The target was ribonuclease P protein component from Bacteroidales.

Target sequence: MADARPHSLPKSERLCSRKALQRLFTGSRRSVSVFPIRAVFAGSEKPGIRILVSVGKRHFKRAVRRNRVKRQLREAYRLNKQILRDWEGGLDIAFLWNTAEILPTRAVMLKMQHLLHRIHESASPAK

Starting antibody Fv, numbered sequentially along each chain: VH: QVQLVQSGAEVKKPGASVKVSCKASGYTLTRYLKHWVRQAPGQGLEWMGRIRTSTGETKYAPRLQDRVTMTRDTSTSTVYMELSSLRSEDTAVYYCASLHYKDDYWGQGTTVTVSS VL: DVVMTQSPLSLPVTLGQPASISCKSSQSLPELVAYLYINWFQQRPGQSPRRLIYQGKYRSPGVPDRFSGSGSGTDFTLKISRVEAEDVGVYYCLQDLDDFSLFGQGTRLEIK

All structures and shifts in binding were computational predictions, and none was confirmed by measurement.

## Heavy Y101R and light L32M

When heavy Y101R and light L32M were introduced, the predicted complex was weaker, and the starting design remained the running best. Heavy Y101, in CDR-H3, had packed against target H117, H120 and E121 and hydrogen-bonded to D86 and E121. Light L32, in CDR-L1, had rested on target R106 and M109. The variant could not be placed reliably, leaving the cause unresolved.

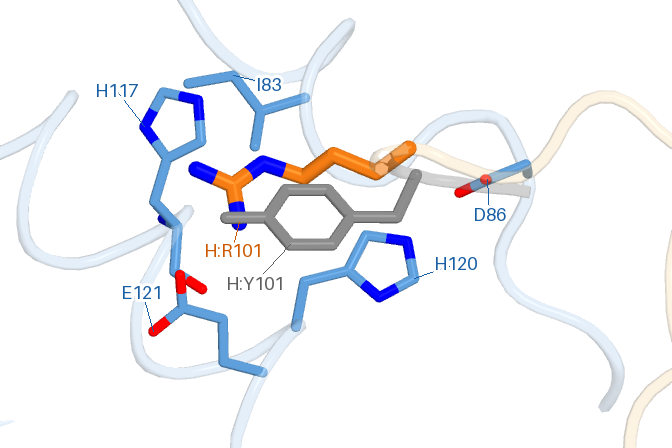
Heavy Y101R, laid onto the earlier pose near target D86, H117, H120 and E121, with the old side chain gray, the new one orange and target residues blue. Dashes in these pictures mark polar contacts in a single prediction; the text counts only contacts that most of the models share.

## Light L32Q, V33F and Y37L

Light L32Q, V33F and Y37L together appeared highly detrimental to predicted binding. The original CDR-L1 residues had covered target R106 and M109, L79, and P6 and Q82, respectively. Altering polarity and bulk at once may have spoiled this fit, although no dependable pose emerged.

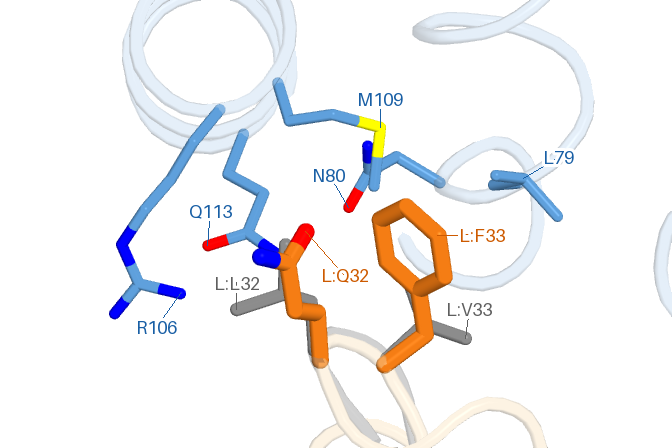
Light V33F and L32Q, laid onto the earlier pose near target L79, R106, M109 and Q113.

## Heavy H35Y, light L32M and light L97M

The variant with heavy H35Y, light L32M and light L97M was predicted to bind better and became the running best. In CDR-H1, heavy Y35 hydrogen-bonded to target R85, which the shorter histidine had only grazed. Light M32 kept the leucine's contacts, including a backbone hydrogen bond to target Q113, and also reached L110, plausibly through its longer, flexible side chain. In CDR-L3, light M97 turned marginal contacts into packing on target P6 and a backbone hydrogen bond to R85. Light L36 lost contact with target N80. No single change could be credited.

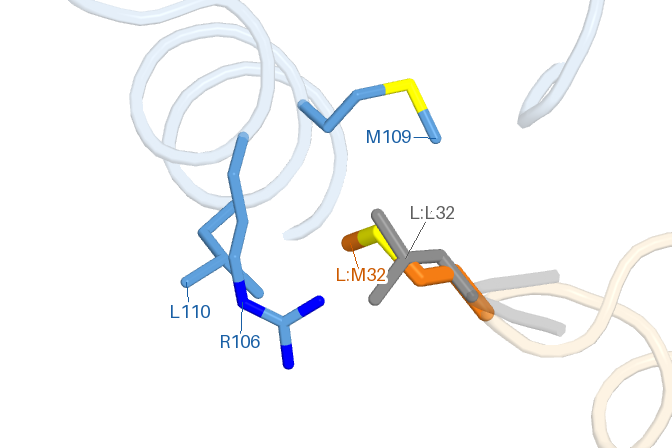
Light L32M beside target R106, M109 and L110.

## Heavy R31F, heavy L33Y and light Y58T

With heavy R31F, heavy L33Y and light Y58T, the predicted complex was much weaker. In CDR-H1, heavy L33 had packed on target D86 and bonded through its backbone to E88. Heavy R31 and light Y58 had only brushed target E88 and H117, respectively. Two new aromatic rings may have crowded the acidic loop, but the pose was too uncertain to tell.

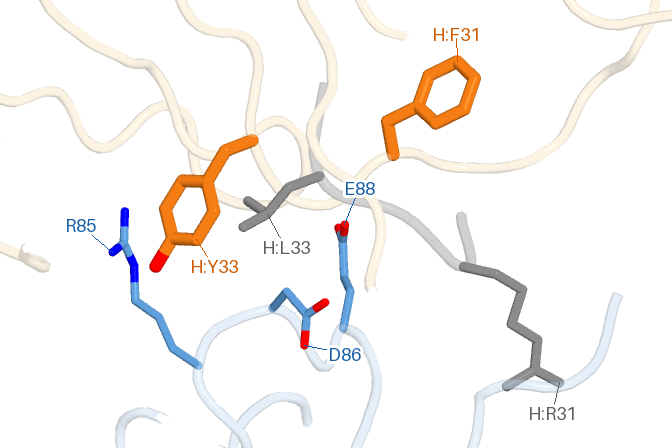
Heavy L33Y and R31F near target R85, D86 and E88.

## Heavy Y32S

Heavy Y32S appeared beneficial to predicted binding and was carried forward. The CDR-H1 tyrosine had packed on target P125, whereas serine made only a glancing contact with E88. These contacts did not explain the gain, though the ring was evidently dispensable.

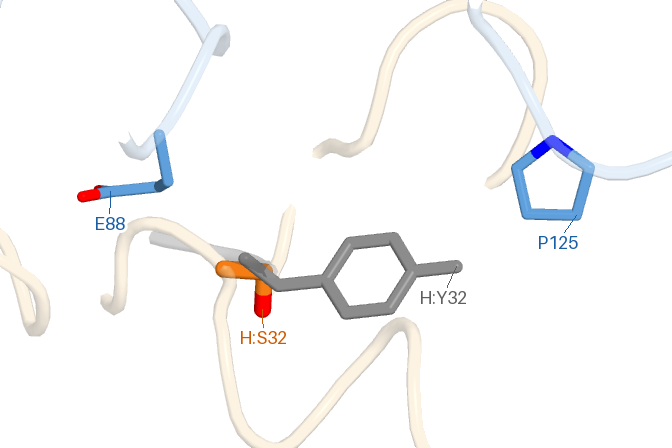
Heavy Y32S with target E88 and P125.

## Light V33Y, L36V and D99K

The light V33Y, L36V and D99K variant was dropped, as it was expected to bind worse. Light Y33 added target M109 to its contact with L79, but the shorter light V36 lost N80 while keeping Q82 and I83. In CDR-L3, light K99 gave up the aspartate's faint contacts with target D3 and A4. Backbone hydrogen bonds from heavy S54 to target E88 and from light M97 to target R85 also disappeared, perhaps outweighing the added packing.

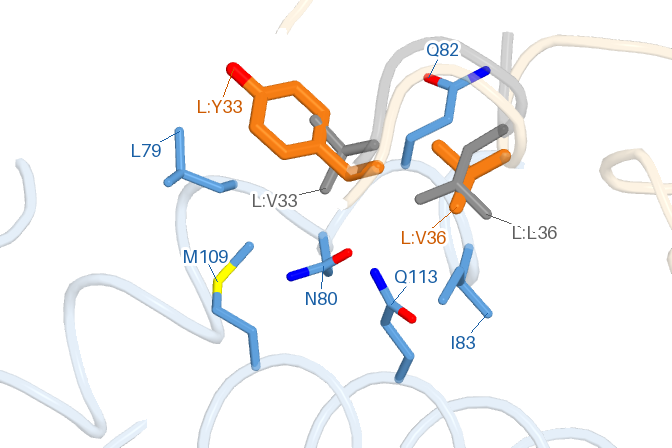
Light V33Y and L36V near target L79, N80, Q82, I83 and M109.

## Light Y37N and Y58M

Introducing light Y37N and Y58M left the modelled complex far weaker. Light Y37 had packed on target Q82, whereas asparagine scarcely reached H7 or Q82. In CDR-L2, methionine failed to maintain the contact of light Y58 with target H117. One or both flat rings probably supplied packing that their replacements could not.

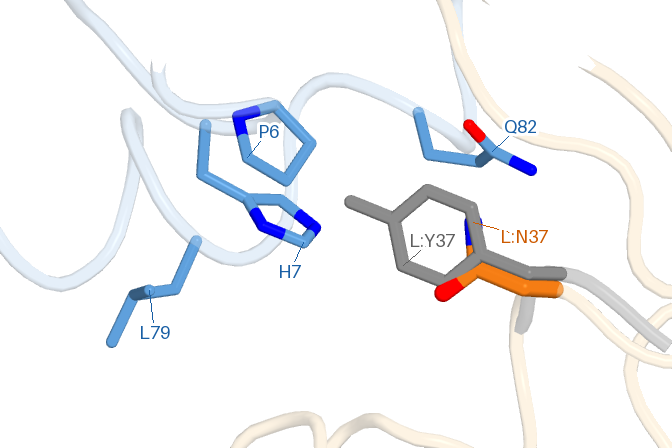
Light Y37N near target P6, H7 and Q82.

## Light Y35L, L36K and D99I

Light Y35L, L36K and D99I appeared strongly detrimental to computed binding, and no credible pose was obtained. Leucine lacked the hydroxyl with which light Y35 had presumably bonded to target Q113, and lysine brought a charge where light L36 had packed on target N80, Q82 and I83. Either could have contributed, while light D99 had made little contact.

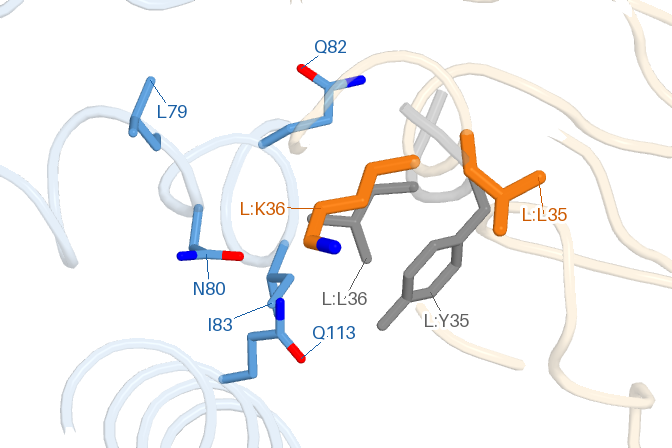
Light L36K and Y35L near target N80, Q82, I83 and Q113.

## Heavy T28W and light L36S

The heavy T28W and light L36S variant was predicted to bind far worse and was set aside. In CDR-H1, tryptophan packed on target P125, which threonine had hardly reached. Light S36 hydrogen-bonded to target Q82 but abandoned N80 and I83. Hydrogen bonds from heavy Y101 to target E121 and from light D96 to target Q82 were also lost. Every variant replacing light L36 fared worse, suggesting that its hydrophobic bulk mattered, although it was never changed alone.

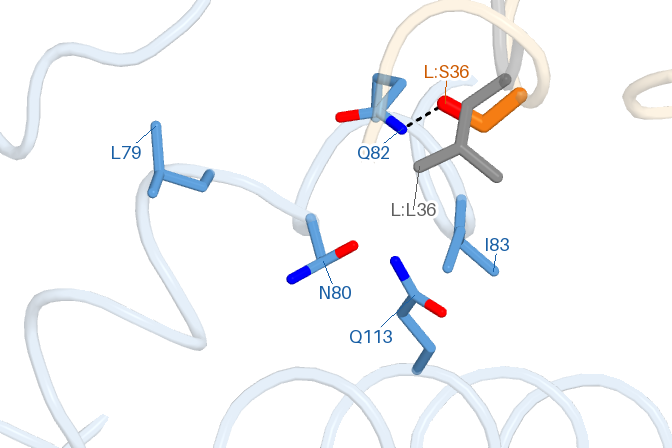
Light L36S beside target N80, Q82 and I83.

## Heavy Y101R

When heavy Y101R was introduced alone, the predicted complex was much weaker. Arginine kept the backbone bond to target D86 and the packing on H120, and it gained a salt bridge with E121 and a hydrogen bond to H117. However, the tyrosine's packing on H117 and E121 was lost, as were hydrogen bonds from heavy S54, heavy H100 and light Q55 to target E88, D86 and H117, respectively. A broad ring apparently suited this helix better than a complementary charge, which may also have accounted for the earlier loss with this change.

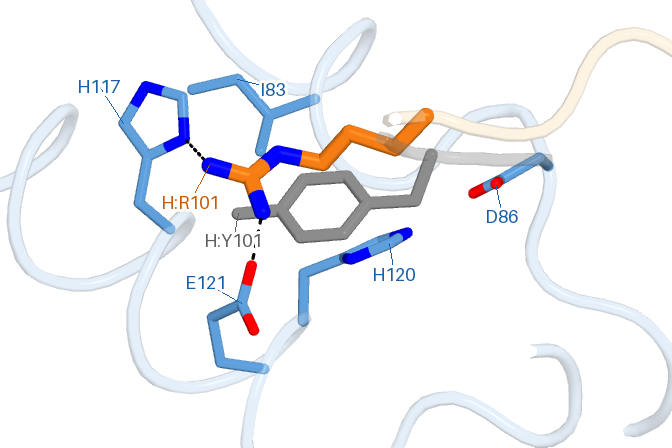
Heavy Y101R with target D86, H117, H120 and E121.

## Light P30L

Light P30L appeared detrimental to predicted binding, even though leucine packed on target L79, which proline had only skimmed. The contacts did not account for the loss; proline may have helped hold CDR-L1 in shape.

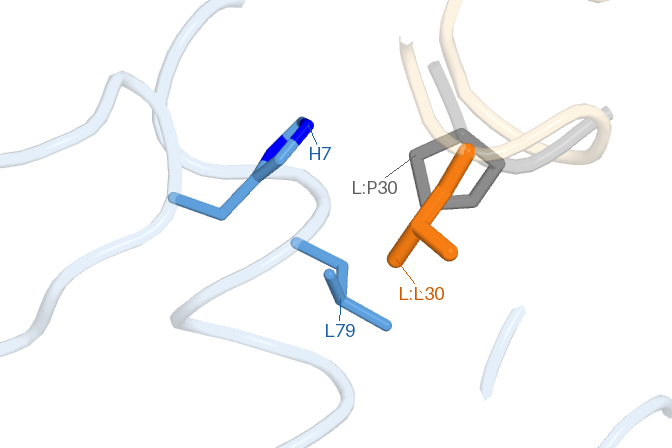
Light P30L near target H7 and L79.

## Light D99V

The light D99V variant brought neither gain nor loss in predicted binding, and the running best stood. Valine packed on target A4, replacing the aspartate's slight contacts with D3 and A4. This N-terminal stretch seemed to contribute little.

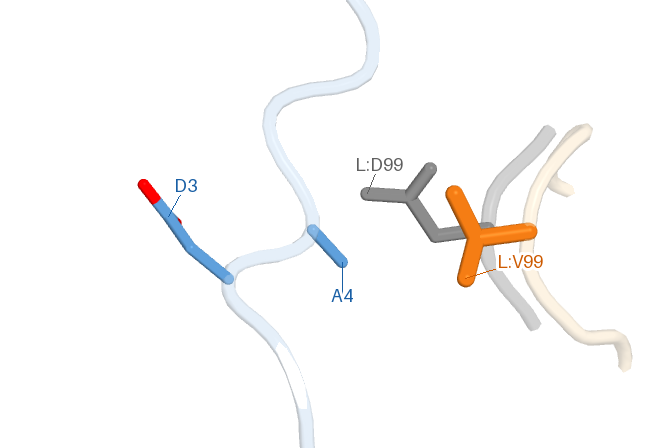
Light D99V beside target D3 and A4.

## Heavy R52Q

With heavy R52Q, the computed complex was far weaker and had no trustworthy pose. The CDR-H2 arginine had hydrogen-bonded to the backbone of target R85, despite lying near that residue's positive charge. The shorter, neutral glutamine probably could not replace its hold on a loop that also carried acidic D86 and E88.

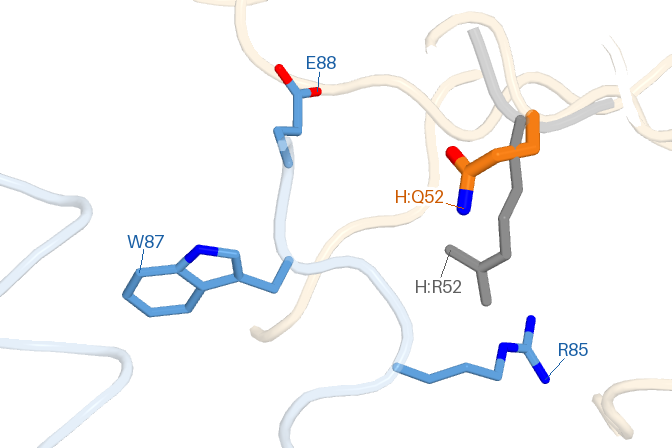
Heavy R52Q near target R85, W87 and E88.

## Light L29R and Q55H

Light L29R and Q55H appeared beneficial to predicted binding, and both entered the running best. In CDR-L1, arginine surrendered the leucine's packing on target P6 and found no stable partner. In CDR-L2, histidine preserved the glutamine's hydrogen bond to target H117 and added packing on I83. A ring serving both roles was the likelier source of the gain, but the changes were not separated.

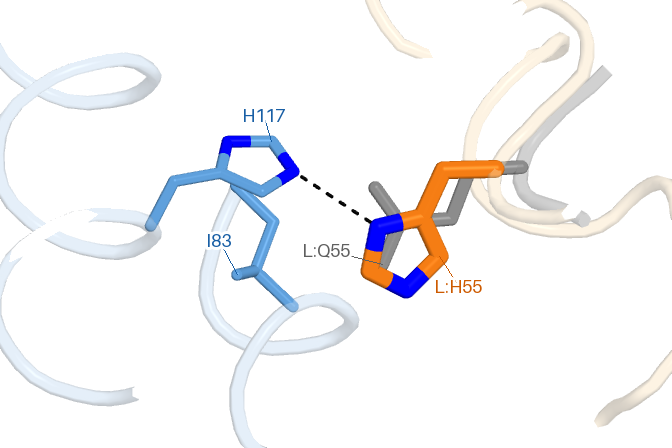
Light Q55H with target I83 and H117.

## The resulting design

The best design overall carried heavy Y32S and H35Y with light L29R, L32M, Q55H and L97M. It was predicted to bind far better than the start, with a confidently modelled interface.

Final sequence: VH: QVQLVQSGAEVKKPGASVKVSCKASGYTLTRSLKYWVRQAPGQGLEWMGRIRTSTGETKYAPRLQDRVTMTRDTSTSTVYMELSSLRSEDTAVYYCASLHYKDDYWGQGTTVTVSS VL: DVVMTQSPLSLPVTLGQPASISCKSSQSRPEMVAYLYINWFQQRPGQSPRRLIYHGKYRSPGVPDRFSGSGSGTDFTLKISRVEAEDVGVYYCLQDMDDFSLFGQGTRLEIK

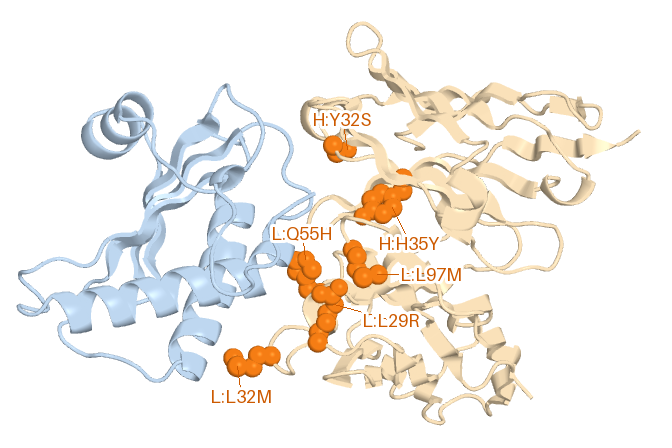
The whole final complex, with the target pale blue, the binder pale orange and side chains differing from the start as orange spheres.

The predictions favored a polar hold on the target loop from R85 to G89. Heavy R52 bonded to its backbone and paired with target E88, supported by heavy S54, while heavy Y35 and light D96 engaged target R85. On the helices, they favored uncharged packing: an aromatic ring at heavy 101 against target H117, H120 and E121, and leucine at light 36 against target I83. The better variants also placed methionine at light 32 across target R106, M109 and L110, and histidine at light 55 between target I83 and H117.

The clearest changes to avoid were heavy R52Q, heavy Y101R and light P30L, each predicted to weaken binding on its own. Grouped changes also argued, less directly, for retaining light Y35, L36, Y37 and Y58. Extra packing at the target's ends, on A4 or P125, brought no predicted improvement in the variants that added it.